The target is a SnoaL-like domain-containing protein from Mycobacteriales.

Target sequence: MDTTEDVARRFYRALSRKDADALFALLADDFEGLVSAGMPHGVGGEHHGRVAMITDVWGRIDALYDVEVIPREYLALDTADGRVVVLGTYRGTARERQARVDAAFAHVITVKNEQITALQQITDTVRWHIPTRPVTARVARDV

Starting nanobody, numbered sequentially like the target: DVQLVESGGGLVQPGGSLRLSCAASESISGISMMAWYRQGPGEQRELVAVITADGETGYADSVKGRFTISRDNAKNMVYLLMSNLRPEDTAVYYCNRIFFYPWGQGTQVTVSS

Structure prediction before any mutation:
């Protein structure tokens, strides 16, 4: 089995099981995250380090949403840096209003020495905004 | 599994300090990440601080520089030292392993002038 794909599959298994210990062990200390700029709640942009990614992105999203991360297709690249593109779907609900979330994603995952060193998340960001738009917001803007 | 009980909340004036405590029923030394969350009146839940088993920390921007998370594995305790408190810090504070549910009862912090 391709080591890059195996690490990516373990990553999605850790997310599915809410296994923070396994997730933390899979991420390199100097992990670099790049999250779709259009994501709400300030999670978009660059995140330097595995603790920052967990704190500012995944932990924040988990507090606000109950979603599964469902990988559907692995497009492995045969490169020296070990890169895979994973296509899939976020599926679940926003906790505040129980509004449905169903957003496609692509993750570009870079693996070195059996750890993830980078993840770029690209998603259908509008699908994240509609369930979380405040009742009192006039014109909700990204940030 | 591990039961977590928060304490140390109370009523404080703006600019004051409090230390919240989280007592675990079992060893936390093998838990990679412990967290404090909060939920203010009419607000959504917010991840406030994270601490790893090795002592590395992460903070929400709203509390960075004012709050300090720590853990004492020998005592199975996690702490949140809150300094320079503001009215917007008013919330129920919860301790948990990151991503774990359900949350406990929490401890109320009220900052009022």

All structures and outcomes here come from computing and comparing models, not from measurement.

Trial 1 makes Ile98→Val and Tyr101→Arg in the binder's CDR3. Ile98 grazes target Ala20 and Ile54, while Tyr101 hydrogen-bonds to target Asp62 and Arg95. Relative to the starting sequence, our first working design, the pair makes a poorer predicted binder. Val98 rests against Ala20, but Arg101 loses the hydrogen bonds and brings a positive charge near Arg95, a plausible source of the loss.

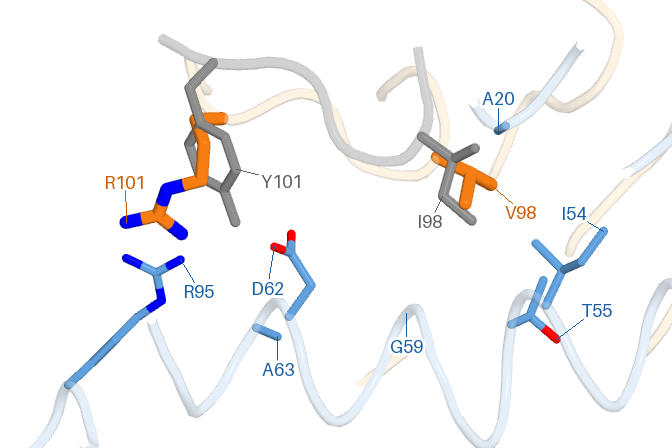
Ile98→Val and Tyr101→Arg near target Ala20, Asp62 and Arg95, with old side chains gray, new ones orange and target residues blue. Dashes in these pictures mark polar contacts in a single prediction; the text goes by what most predictions agree on, which may be fewer bonds.

Trial 2 combines Gly30→Asp in CDR1 with Thr52→Asn in CDR2. Gly30 brushes target Asp21, and Thr52 lies against target Phe24. In terms of predicted binding, this is a step backward. Both contacts survive, while binder Met33 loses target Ile54 and binder Arg45 gains target Ala63. These shifts offer no clear explanation.

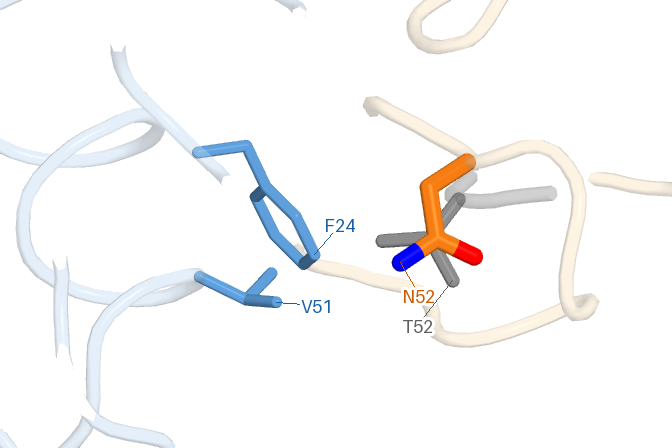
Thr52→Asn beside target Phe24 and Val51.

Trial 3 makes Met33→Phe in CDR1 and Tyr59→Ser in CDR2. Met33 sits against target Phe24 and Ile54; Tyr59 skims target Thr55 and Asp56. The modelled interaction suffers greatly. Phe33 additionally reaches target Ala20, Val51 and Thr55, whereas Ser59 has no lasting contact. The rigid ring may fit poorly, or the tyrosine may matter more than it appears to.

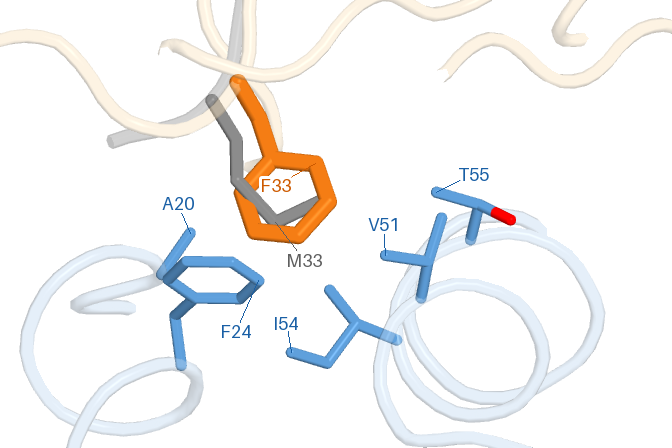
Met33→Phe among target Ala20, Phe24, Val51, Ile54 and Thr55.

Trial 4 pairs Tyr59→Lys with Tyr101→Phe, changing the light contact with target Thr55 and Asp56 and the hydrogen-bond partner of target Asp62 and Arg95. As a result, predicted affinity decreases sharply. Lys59 finds no steady partner, Phe101 only leans on Arg95, and binder Met33 loses target Phe24. Removing the hydroxyl at 101 probably hurts, although this large loss, like the previous one, also involves replacing Tyr59.

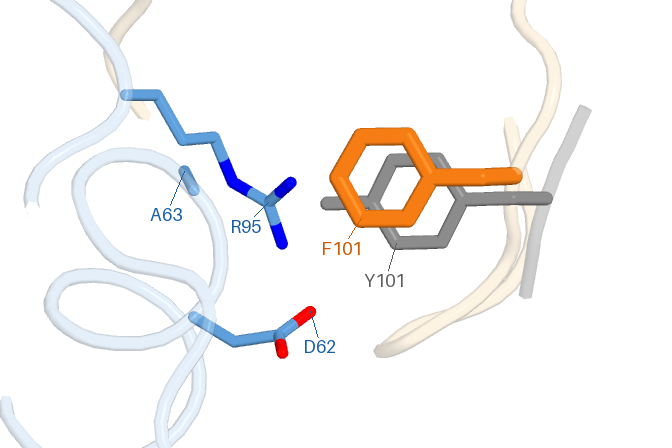
Tyr101→Phe beside target Asp62, Ala63 and Arg95.

Trial 5 makes Ser32→Arg in CDR1 and Arg97→Lys in CDR3. Both original residues hold target Asp21, the serine through backbone and side-chain hydrogen bonds and the arginine through a salt bridge. Predicted binding afterward is much weaker. Arg32 keeps the backbone bond but not the side-chain one, and Lys97 loses the bridge. Asp21 seems to need precise geometry as well as nearby positive charge.

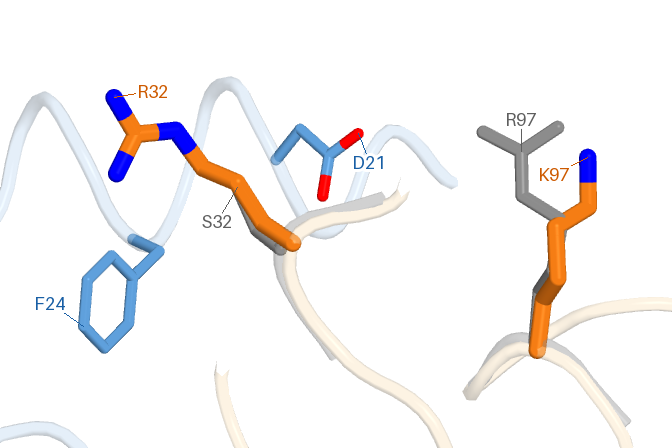
Ser32→Arg and Arg97→Lys near target Asp21 and Phe24.

Trial 6 makes Ser29→Ala, at a CDR1 position without steady target contact, and Tyr101→Arg, again replacing the partner of target Asp62 and Arg95. Relative to the working design, the result is a poorer predicted binder. Ala29 stays unengaged. Arg101 now forms a salt bridge with Asp62, but in this setting that may not repay losing the tyrosine and placing like charge near Arg95.

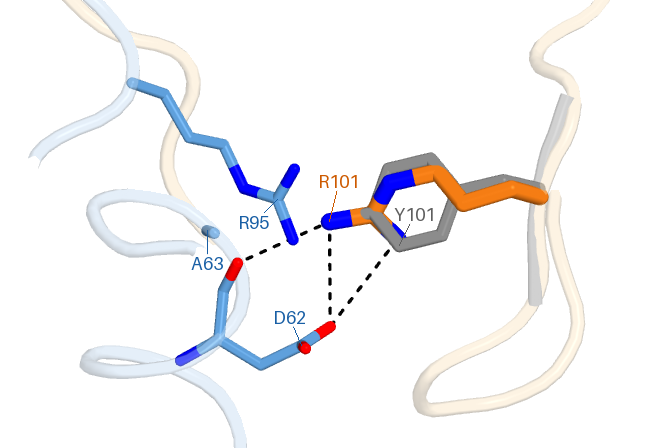
Tyr101→Arg beside target Asp62, Ala63 and Arg95.

Trial 7 makes Gly30→Met and Ile31→Arg, at CDR1 positions that only brush target Asp21. For computed binding, this is a step backward. Neither new residue engages the target. The backbone hydrogen bond to Asp21 passes from binder Ser32 to Met33, suggesting that mutations beside a contact can displace the loop carrying it.

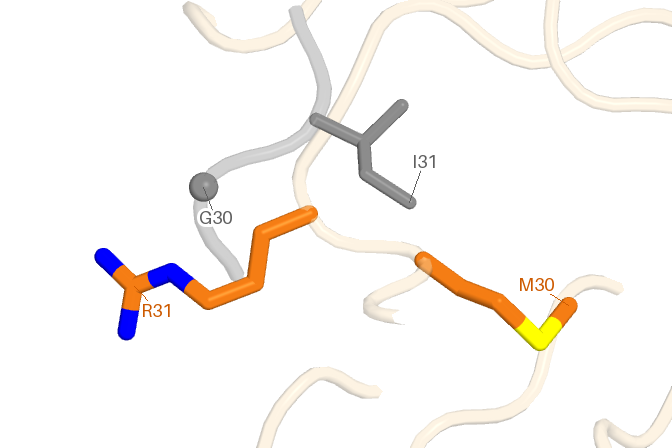
Gly30→Met and Ile31→Arg, with the old binder laid onto the new pose and no target residue close enough to draw.

Trial 8 combines Ser32→Thr with Phe99→Trp. Ser32 bonds to target Asp21, while Phe99 in CDR3 nestles among target Lys18, Ala20, Leu23, Trp58, Gly59 and Asp62. The predicted interaction suffers. Thr32 preserves the serine's contacts, but Trp99 loses Asp62, and binder Tyr101 loses its bond to that residue's backbone. The larger ring may be disturbing the neighboring part of CDR3.

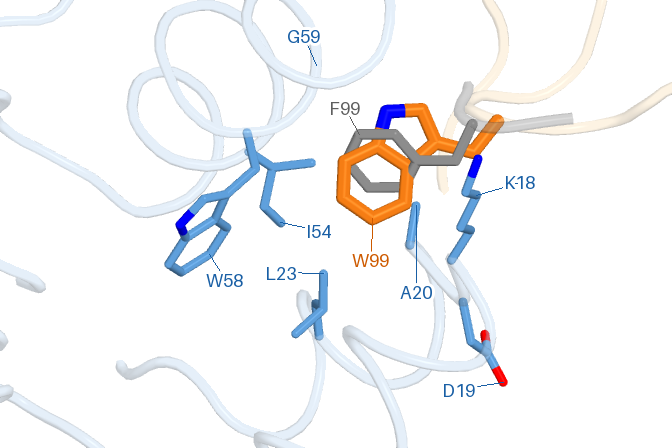
Phe99→Trp among target Lys18, Ala20, Leu23, Trp58 and Gly59.

Trial 9 makes Met33→Leu and Gly58→Lys. Met33 touches target Phe24 and Ile54, and Gly58 in CDR2 grazes target Val51 and Thr55. As a result, predicted affinity increases, and both mutations enter the working design. Leu33 keeps the methionine's partners and adds Val51. Lys58 lies along target Val51 and Ala52 and forms a salt bridge with target Asp56. Better hydrophobic fit, the new charge pair or both could explain the gain, which comes despite binder Tyr101 losing its bonds to target Asp62.

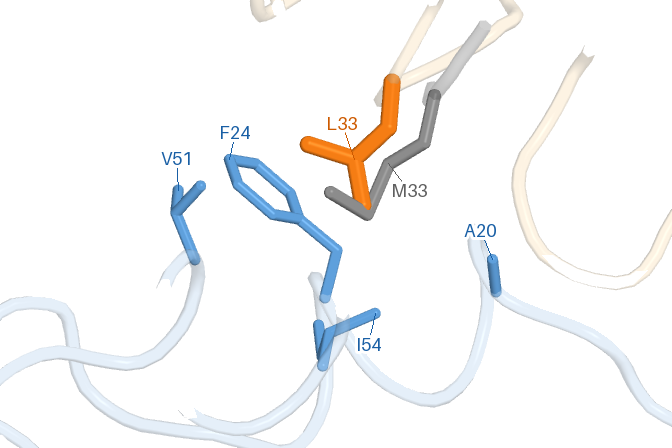
Met33→Leu among target Ala20, Phe24, Val51 and Ile54.

Trial 10 makes Ser32→Asn and Phe99→Arg, replacing a hydrogen-bond partner of target Asp21 and the ring beside target Leu23 and Trp58. Binding is predicted to be much weaker. Asn32 loses the side-chain bond to Asp21. Arg99 forms a salt bridge with target Asp62, but abandons most of the ring's packing and approaches target Arg95. The bridge is probably too little compensation.

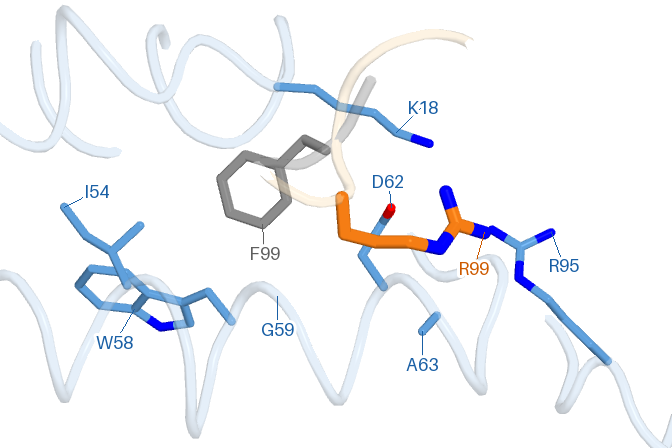
Phe99→Arg near target Trp58, Asp62, Ala63 and Arg95.

Trial 11 pairs Leu33→Ile with Phe99→His. Leu33 covers target Phe24, Val51 and Ile54, and Phe99 reaches in to target Leu23 and Trp58. Relative to the working design, the pair makes a poorer predicted binder. Ile33 loses Val51, while His99 leaves Leu23 and Trp58 and hydrogen-bonds to the backbone of target Lys18 and Ala20. Reduced hydrophobic contact at either position could be responsible.

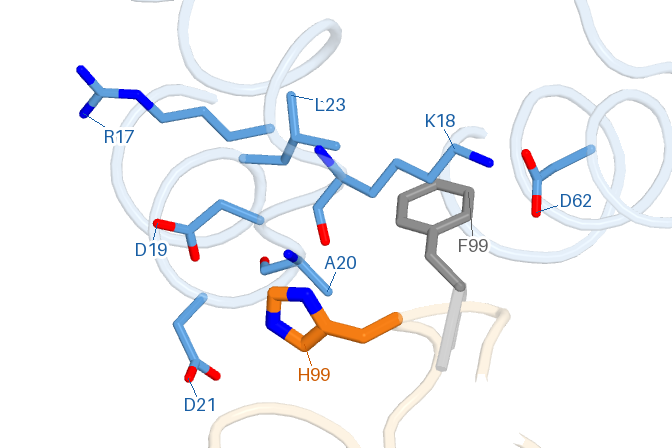
Phe99→His near target Lys18, Asp19, Ala20 and Leu23.

Trial 12 makes Ser32→Asp and Ile98→Trp. Ser32 bonds to target Asp21, and Ile98 now rests on target Thr55. In predicted binding, this is a large step backward. Trp98 reaches target Ala20, Leu23 and Ile54, but binder Leu33 loses target Val51. Asp32 trades a side-chain hydrogen bond for a negative charge beside Asp21. Repulsion is a likely cause, though the tryptophan's bulk may contribute.

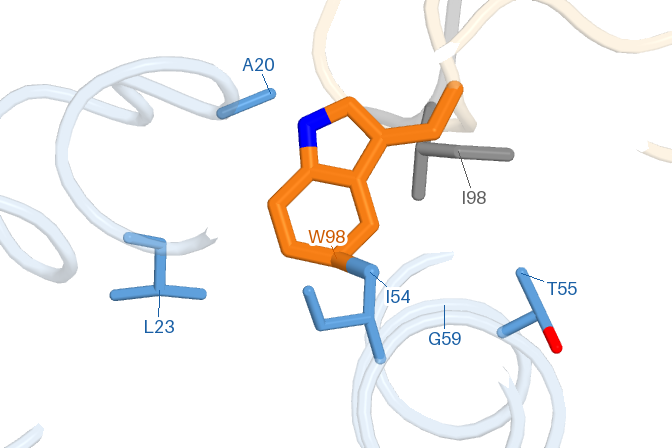
Ile98→Trp among target Ala20, Leu23, Ile54 and Thr55.

Trial 13 combines Phe99→Leu with Tyr101→Arg. Phe99 still has its broad contacts, including target Leu23 and Trp58, while Tyr101 has no steady partner in this working design. The modelled interaction benefits, and both mutations are carried forward. Leu99 keeps only target Lys18, Ala20 and Asp62, and Arg101 forms a salt bridge with Asp62 despite nearby target Arg95. The same arginine appeared in two earlier losses. It may help now because the tyrosine's bonds are already gone, or because leucine leaves it room; no trial separates the two mutations in this setting.

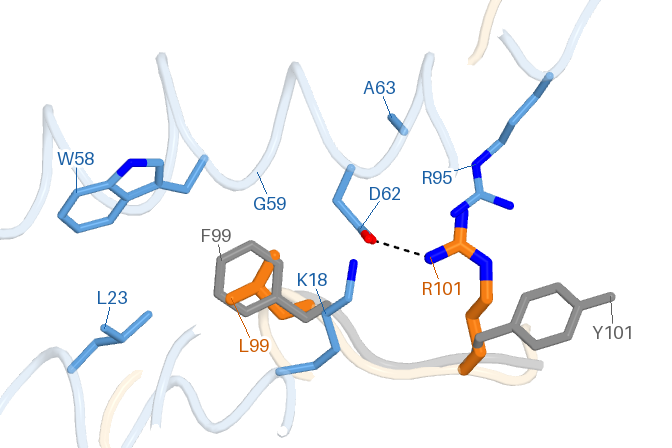
Phe99→Leu and Tyr101→Arg near target Lys18, Trp58, Asp62 and Arg95.

Trial 14 makes Leu33→Gly and Arg101→Thr. Leu33 contacts target Phe24, Val51 and Ile54, and Arg101 pairs with target Asp62. With these mutations, expected affinity decreases. Gly33 scarcely reaches Phe24, and Thr101 has no stable contact. The lost packing and charge pair apparently outweigh a new salt bridge between binder Asp54 and target Arg50.

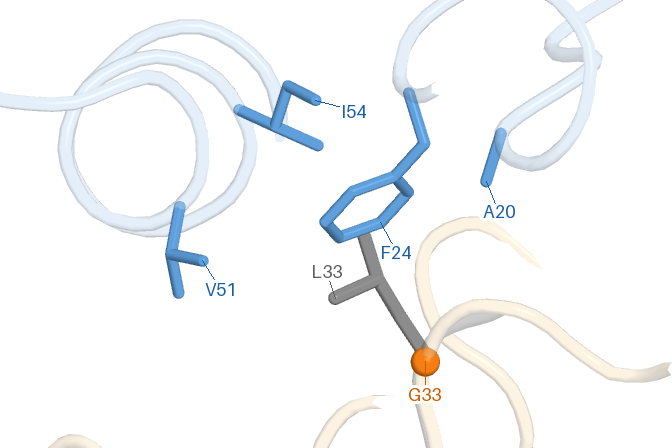
Leu33→Gly among target Ala20, Phe24, Val51 and Ile54.

Trial 15 makes Thr52→Ser and Asp54→Val in CDR2. Thr52 lies against target Phe24, while Asp54 has no steady contact. Predicted binding afterward is about the same, and the working design is unchanged. Ser52 retains Phe24, Val54 grazes target Phe24 and Arg50, and binder Glu56 gains a salt bridge with Arg50. This edge of the interface appears tolerant.

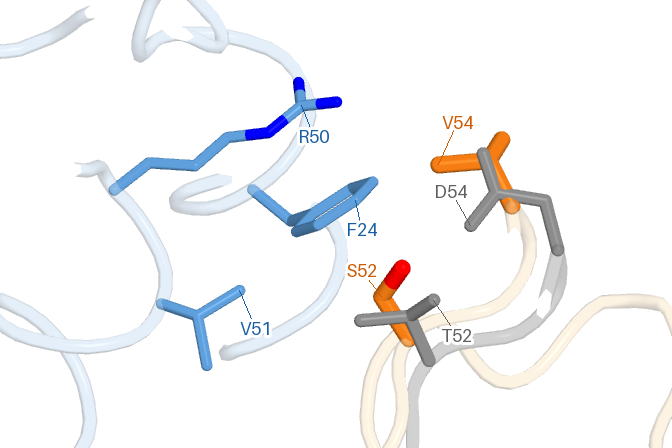
Thr52→Ser and Asp54→Val near target Phe24, Arg50 and Val51.

Trial 16 pairs Thr52→Ile with Leu99→Glu. Thr52 touches target Phe24, and Leu99 touches target Lys18, Ala20 and Asp62. Relative to the working design, the pair makes a far poorer predicted binder. Ile52 keeps Phe24 and adds target Val51, but Glu99 only skims Lys18 and Ala20. A carboxylate probably suits this partly hydrophobic site near Asp62 badly, although Ile52 could share the blame.

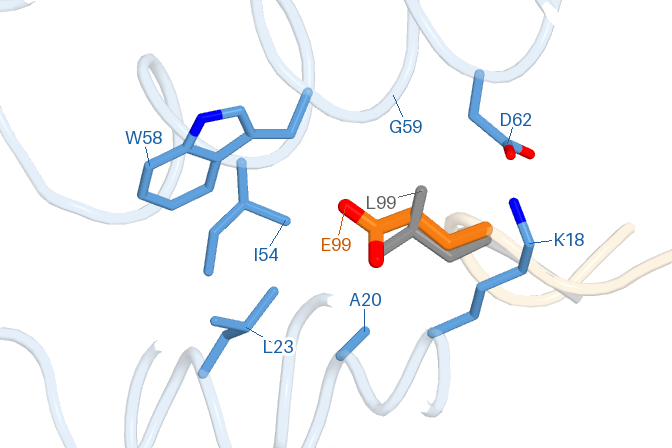
Leu99→Glu among target Lys18, Ala20, Leu23, Trp58 and Asp62.

The best design overall comes from trial 13 and carries Met33→Leu, Gly58→Lys, Phe99→Leu and Tyr101→Arg. It is predicted to bind better than the starting nanobody, and its interface is modelled with confidence.

Final sequence: DVQLVESGGGLVQPGGSLRLSCAASESISGISLMAWYRQGPGEQRELVAVITADGETKYADSVKGRFTISRDNAKNMVYLLMSNLRPEDTAVYYCNRILFRPWGQGTQVTVSS

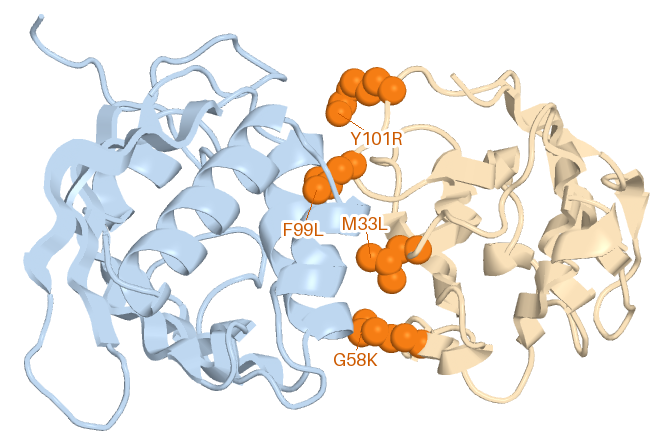
The final complex, with the target pale blue, the binder pale orange and the mutated side chains as orange spheres.

The predictions favor a binder that holds target Asp21 with Ser32 and Arg97, and covers target Phe24, Val51 and Ile54 with leucine at 33, supported by a small hydroxyl side chain at 52 against Phe24. Binder Leu47, Val50 and Ile98 supply nonpolar contact with target Thr55. The models also favor a moderately sized hydrophobic residue at 99, and positive side chains that reach target acids: Lys58 for Asp56 and, alongside Leu99, Arg101 for Asp62.

They disfavor charged or bulky residues at binder position 32, lysine at 97, glycine or phenylalanine at 33, and charged, polar or oversized residues at 99. Replacing binder Gly30 or Tyr59 also calls for caution. Because every trial changes two residues, these preferences are inferences from pairs, and a side chain's value may depend on its neighbors.